# Designing a minibinder against ribosomal protein bL9

The target is large ribosomal subunit protein bL9 from Actinomycetota.

Target sequence: MSAKLILTEDIAGLGYKGEVVEVAPGYARNYLIPRNKAVKATPRAIAHVQALKQAKLAEFLRLKSDAEQIATKLVGKMVVIAARASEAGNLYGSVGAKDVVEAVRRDTGFNLEEQHVVLETPIRQVGTFPITISPHEEVQFPITVDVYPAEEQ

Starting binder: MSEEESEEKLEEILKLLQEFIEHFIETVENLLKNFEEEDEEEDEEERLRKLEKKIEEAFERYFKRFLWRIKKAQ

Computed backbone of the complex, before any changes:
Amino acid sequence: MSAKLILTEDIAGLGYKGEVVEVAPGYARNYLIPRNKAVKATPRAIAHVQALKQAKLAEFLRLKSDAEQIATKLVGKMVVIAARASEAGNLYGSVGAKDVVEAVRRDTGFNLEEQHVVLETPIRQVGTFPITISPHEEVQFPITVDVYPAEEQ
Amino acid sequence: MSEEESEEKLEEILKLLQEFIEHFIETVENLLKNFEEEDEEEDEEERLRKLEKKIEEAFERYFKRFLWRIKKAQ
Repeated sequence: MSAKLILTEDIAGLGYKGEVVEVAPGYARNYLIPRNKAVKATPRAIAHVQALKQAKLAEFLRLKSDAEQIATKLVGKMVVIAARASEAGNLYGSVGAKDVVEAVRRDTGFNLEEQHVVLETPIRQVGTFPITISPHEEVQFPITVDVYPAEEQ
Repeated sequence: MSEEESEEKLEEILKLLQEFIEHFIETVENLLKNFEEEDEEEDEEERLRKLEKKIEEAFERYFKRFLWRIKKAQ
């Protein structure tokens, strides 16, 4: 005889949180249920968990699809930033993720967030820089940021 | 200077000019698309004025970049 349970946490050798497992009735009654590691897998509980899994997956895929549309419109796009620089091309300041976000919004109308701009160190010199944009865990694409010297005041 | 070197310099300048034109036109197309899709809560004349200013600023950015690139090529 076995008991059907839904796990409320990951249990090594048995299953992951939200899985339906069959175990010995004593194991269920004396260990898993009393310690809140599982609940009875009634047909209603099973259906509810499956609906939640499907909703979570649907949301993840929807967000990915939105990010892919952004990538389609922005991949390979060049944005141009004027920055104050020395004659050797070194910036007096720097160009960071915030500056990239503003340049993209200014020239394309897309509102990126700073966290979507993969910029490990600020740009400190004039030149052409490939920058990775990652609006979703599974979506990454390059844009080009071209920094040229601004006129002095 | 050889005739070959002069032709190479001219071709480089023309590439930079073409690059400027392509990027500026692309930016104008994006600005026009956003203008058509924007919320119409704002005054029509103010919307047009903002659009004209954005186009002028885009021209200035790409043209100044083009001028800088030409100086570097020489």

All structures and binding effects here are computed, not measured.

## Step 1: N34→S

N34 sits in helix 1 of the starting binder, which has no reliable placement on the target and so no assignable contacts. Is N34→S likely to strengthen binding?

No, it is predicted to be about neutral. S34 finds no lasting partner, and the starting design stays.

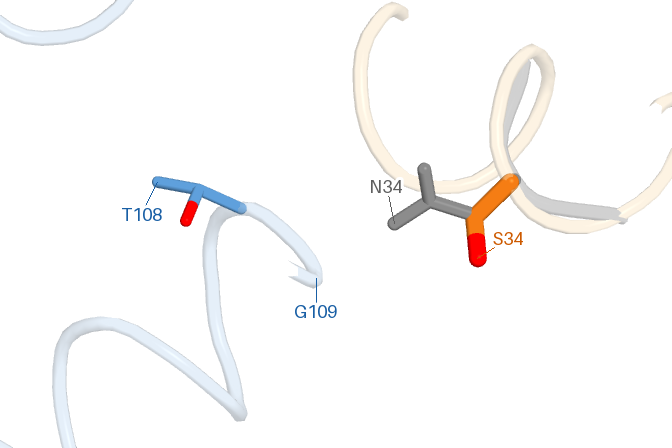
N34→S near target T108 and G109, with the old side chain gray, the new one orange and target residues blue. Each close-up shows one of several predicted models, with close polar atoms joined by dashes; some don't hold up in repeat predictions, and the text doesn't count them.

## Step 2: Y62→H/R65→V

Both positions lie in binder helix 2, with no established partners. How does Y62→H/R65→V affect binding?

It impairs predicted binding and is dropped. The binder's placement remains uncertain, so contacts cannot explain why.

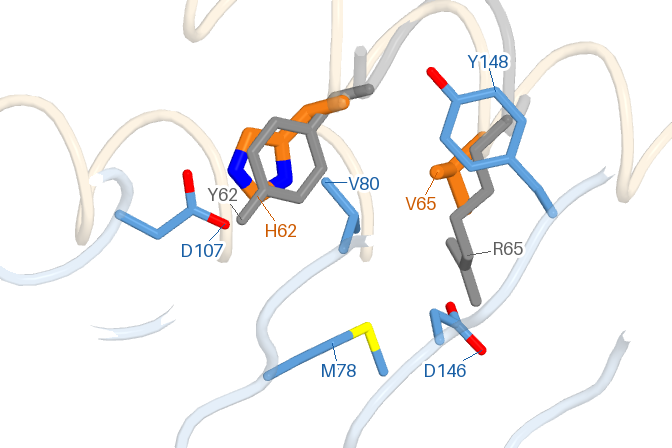
Y62→H/R65→V with target M78, V80, D107, D146 and Y148.

## Step 3: R65→M/W68→I

Aliphatic side chains replace a charge and an aromatic ring in helix 2 of the starting binder. Gain, loss or no change?

A predicted loss. No dependable interface emerges, and neither mutation can be blamed alone.

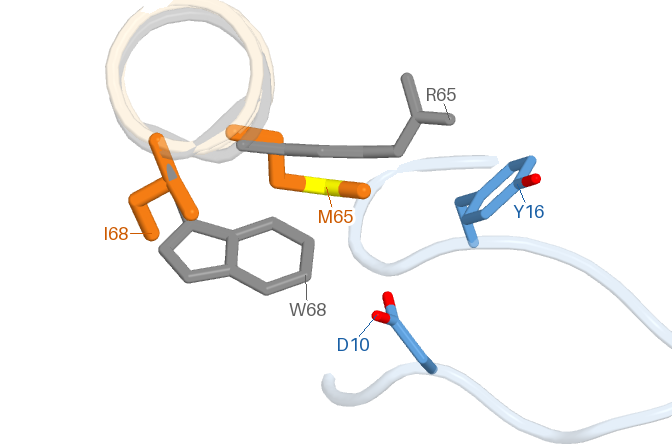
R65→M/W68→I with target D10 and Y16, the old binder overlaid on the new pose.

## Step 4: N34→R/R65→K

The starting binder gains a positive charge in helix 1 and trades one for another in helix 2. Does this make it stickier?

No, it is predicted to be less sticky, again without trustworthy contacts to suggest a cause.

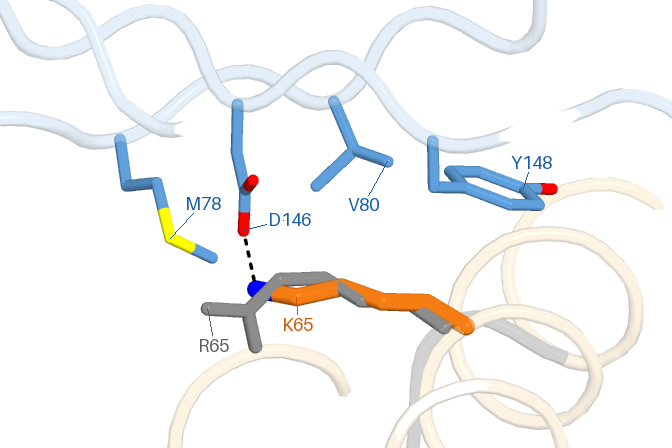
R65→K with target M78, V80, D146 and Y148.

## Step 5: R61→Q/Y62→Q

Two neighbors in helix 2 of the starting binder become neutral amides. Good or bad for binding?

Bad, by prediction. The binder still has no settled position, leaving the reason open.

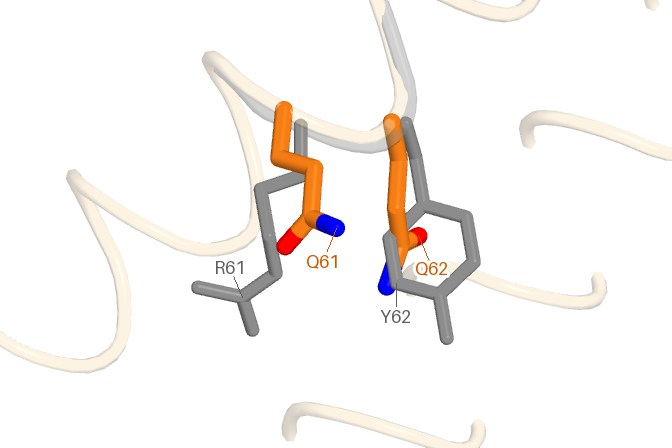
R61→Q/Y62→Q, with the old binder overlaid on the new pose.

## Step 6: T27→V

In helix 1 of the starting binder, T27→V exchanges a hydroxyl for a methyl group. Is it likely to strengthen binding?

Yes, predicted binding improves. The binder now takes a defined position, with V27 against target D107. Valine has threonine's shape but is easier to bury, which may help the helix settle. This becomes the best design so far.

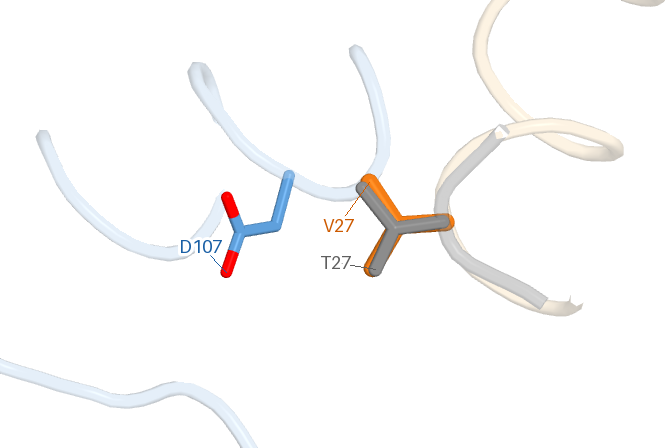
T27→V with target D107.

## Step 7: R65→G

Binder R65 lies against target M78, V80, D146 and Y148, forming a salt bridge with D146. What does R65→G do to binding?

Predicted binding is impaired, and the placement becomes uncertain. Glycine removes both packing and charge and can loosen a helix, any of which could contribute. R65 stays.

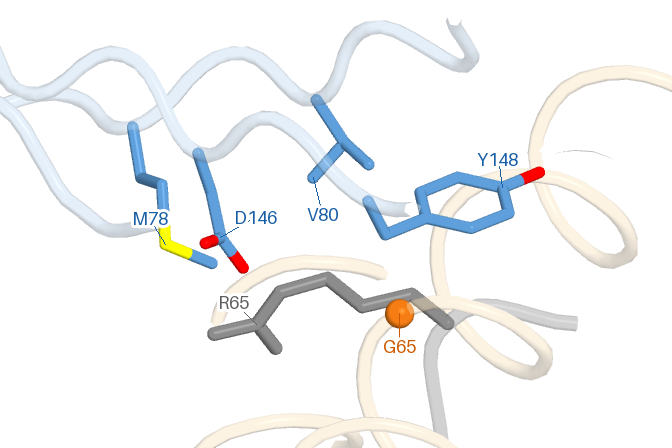
R65→G with target M78, V80, D146 and Y148.

## Step 8: Y62→K

Binder Y62 touches target V80 and D107, hydrogen-bonding to the latter. Gain, loss or no change from Y62→K?

A large predicted loss, with no reliable interface left. Lysine could in principle pair with target D107, but a flexible, charged chain is apparently a poor substitute for a hydrogen-bonding ring.

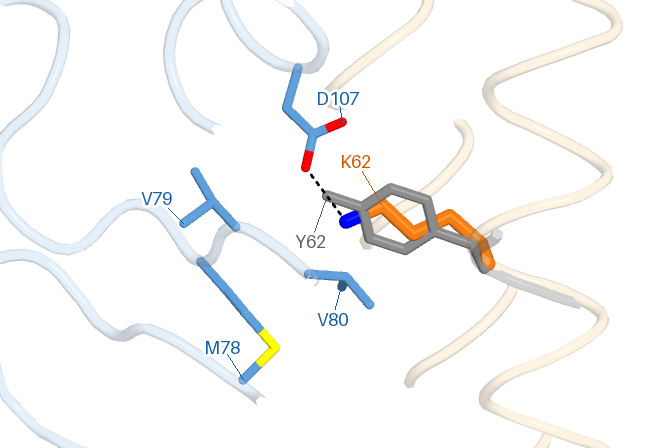
Y62→K with target M78, V79, V80 and D107.

## Step 9: R61→H/Y62→W/K64→I/R65→K

In binder helix 2, R61 rests on target R106 despite their like charges, salt-bridges to D107 and makes a backbone hydrogen bond to Y148. Binder K64 touches target Y148, while Y62 and R65 make the contacts just described. Does changing all four make the binder stickier?

No, it is predicted to be far less sticky and loses its defined position. Disrupting the salt bridges is a plausible cause, but the mutations cannot be separated. None is kept.

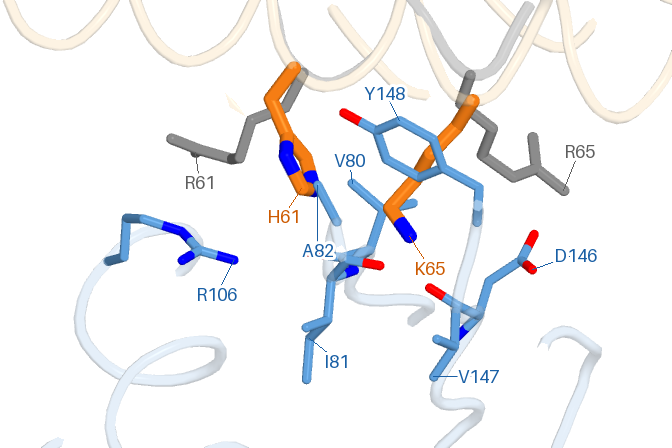
R61→H/R65→K overlaid on the earlier design's pose, with target residues including V80, R106, D146 and Y148.

## Step 10: N30→S/Y62→H

N30 in binder helix 1 touches target T108, and binder Y62 spans target V80 and D107. Is N30→S/Y62→H good or bad for binding?

Good, by a large predicted margin. S30 still meets target T108 and adds a hydrogen bond to K77, while H62 keeps the V80 contact and the hydrogen bond to D107. Binder E26 loses its salt bridge to target K77, but L31 and N34 now reach target T108 and G109 respectively, and E37 pairs with target K73.

The smaller side chains may let more of helix 1 lie against the target, though neither earns sole credit. Both join the best design so far.

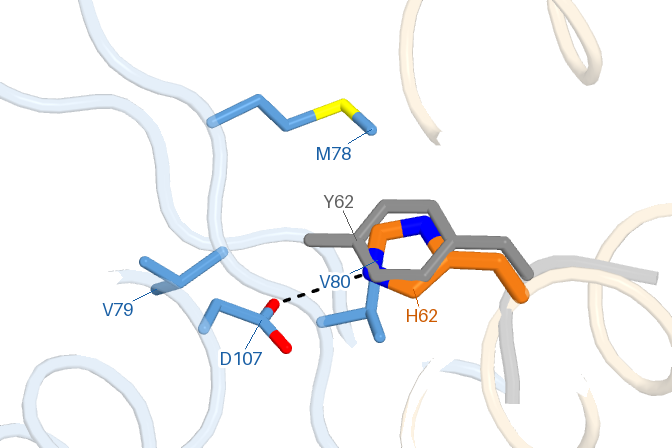
Y62→H with target M78, V79, V80 and D107.

## Step 11: N34→Q/R65→V

Binder N34 touches target G109, and binder R65 still covers the patch around target D146. Is N34→Q/R65→V likely to strengthen binding?

No, it is predicted to weaken it greatly, and the placement becomes unreliable. Valine lacks arginine's reach and charge, which fits the result of R65→G, although the longer glutamine may also matter.

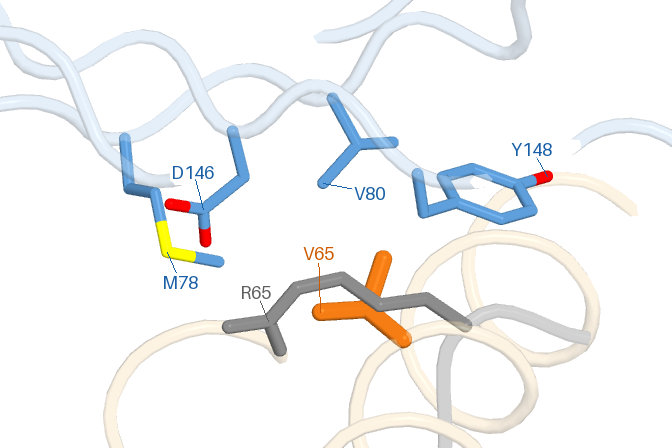
R65→V with target M78, V80, D146 and Y148.

## Step 12: S30→N/E37→I/H62→N/R65→L

Binder S30 and H62 hydrogen-bond to target K77 and D107 respectively, while E37 and R65 form salt bridges with target K73 and D146. How does binding fare with all four replaced?

It is severely impaired in the prediction, with no dependable pose. Isoleucine and leucine cannot form salt bridges, which is probably part of the cost. The best design so far is unchanged.

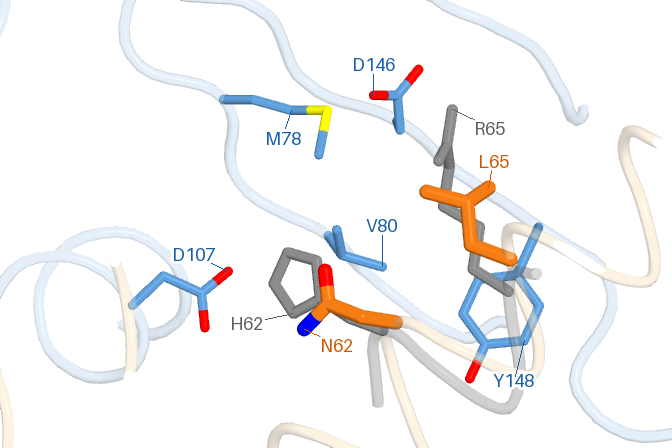
H62→N/R65→L with target M78, V80, D107, D146 and Y148.

## Step 13: R61→W

Binder R61 pairs with target D107, lies against R106 and hydrogen-bonds to its backbone, and also bonds to target Y148. Gain, loss or no change from R61→W?

A predicted loss. W61 leans on target A82 and R106 and hydrogen-bonds to the V80 backbone. Binder H23 gains a bond to the backbone of target M78, but R65 stops packing against M78 and D146. The new contacts seemingly do not repay the lost salt bridge and packing, so R61 stays.

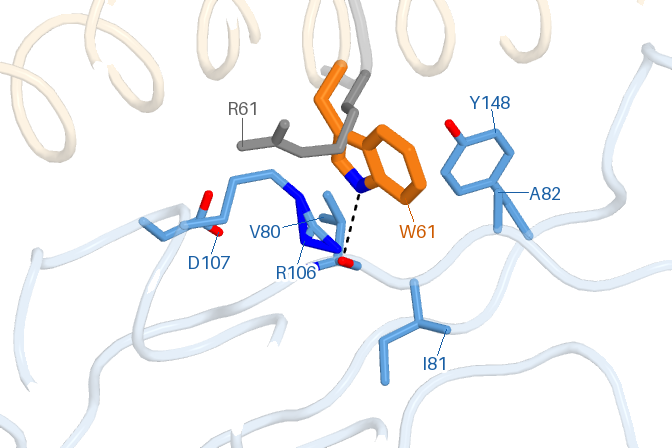
R61→W with target V80, I81, A82, R106, D107 and Y148.

## Step 14: E26→D/N34→S

In binder helix 1, E26 currently has no consistent partner and N34 touches target G109. Does shortening both make the binder stickier?

Yes, it is predicted to be stickier. D26 forms a salt bridge with target K77, and S34 keeps the G109 contact while hydrogen-bonding to the backbone of target T108. Short polar groups may suit this helix's close approach. N34→S alone is neutral in the starting design, so any benefit from it probably depends on other mutations. Both are carried forward.

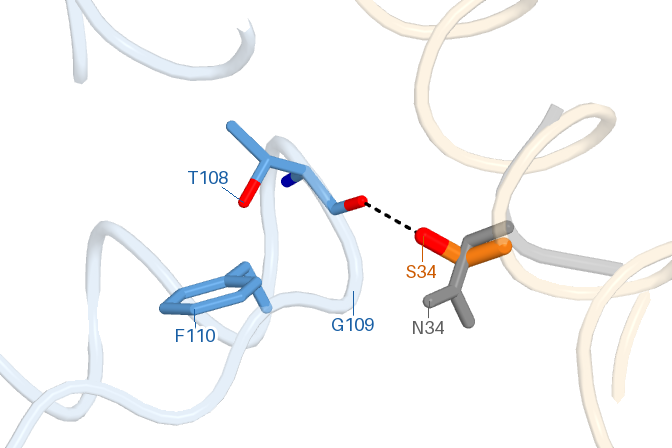
N34→S with target T108, G109 and F110.

## Step 15: M1→S/H23→N/E40→S/K54→E

H23 in binder helix 1 touches target M78. Binder M1 and E40, in loops, and K54, in helix 2, have no stable partners. Is this set good or bad for binding?

Good, according to the prediction. N23 still meets target M78, E54 only grazes target R105, and neither serine engages. Binder W68 gains contact with target V126, while K64 leaves target Y148. Reversing the charge near target R105 might help, but the contacts give no clear explanation. All four join the best design so far.

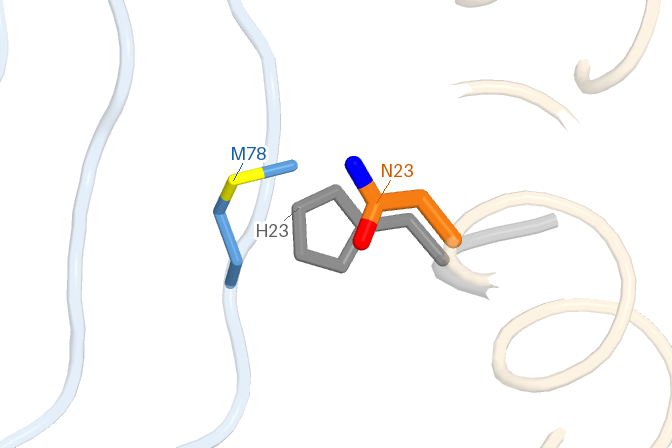
H23→N with target M78.

## Step 16: D26→W/H62→F

Binder D26 pairs with target K77, while H62 touches target V80 and hydrogen-bonds to D107. Is D26→W/H62→F likely to strengthen binding?

No, predicted binding is far weaker. W26 lies against target L74, K77 and T108, and F62 still touches V80, but the salt bridge and hydrogen bond are gone. Binder S30 also loses its bond to target K77, and S34 its contact with G109. Binder K64 regains target Y148, and R69 pairs with target D146. These additions apparently cannot offset the lost polar contacts, and both mutations are dropped.

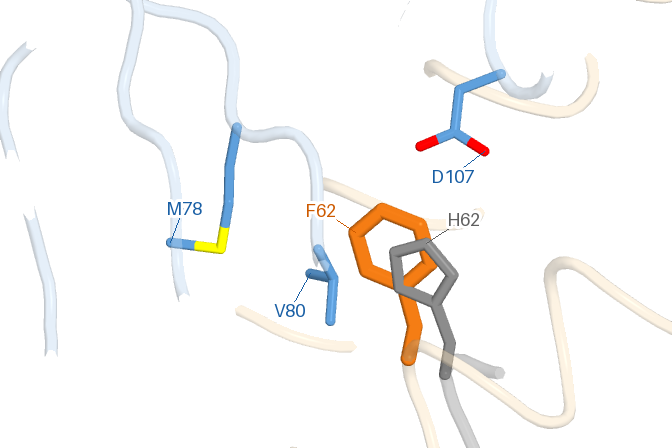
H62→F with target M78, V80 and D107.

## What this target wants from a binder

The best design overall comes from step 15 and carries M1→S/H23→N/E26→D/T27→V/N30→S/N34→S/E40→S/K54→E/Y62→H. It has a confidently modeled interface and is predicted to bind far better than the start.

Final binder: SSEEESEEKLEEILKLLQEFIENFIDVVESLLKSFEEEDSEEDEEERLRKLEKEIEEAFERHFKRFLWRIKKAQ

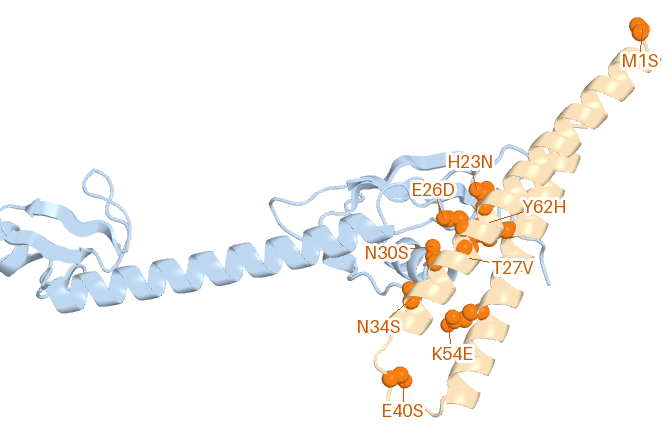
The final complex, with the target pale blue, the binder pale orange and side chains that differ from the start as orange spheres.

On binder helix 1, the predictions favor valine at 27 against target D107, the only mutation shown to help by itself, with nonpolar L31 beside it. Short polar residues surround them: N23 on target M78, D26 and S30 at target K77, and S34 at the backbone of target T108. Acidic E37 meets target K73. The polar mutations arrive in groups, so their individual value is less certain.

On binder helix 2, the predictions favor arginines at 61 and 65, which combine packing with salt bridges to target D107 and D146. Position 62 appears to suit a compact ring that can touch target V80 and hydrogen-bond to D107, as histidine does. Aromatic W68 covers target V126, Y148 and P149.

The predictions argue against replacing either arginine, placing lysine at 62, or trading the polar contacts at 26 and 62 together for hydrophobic bulk.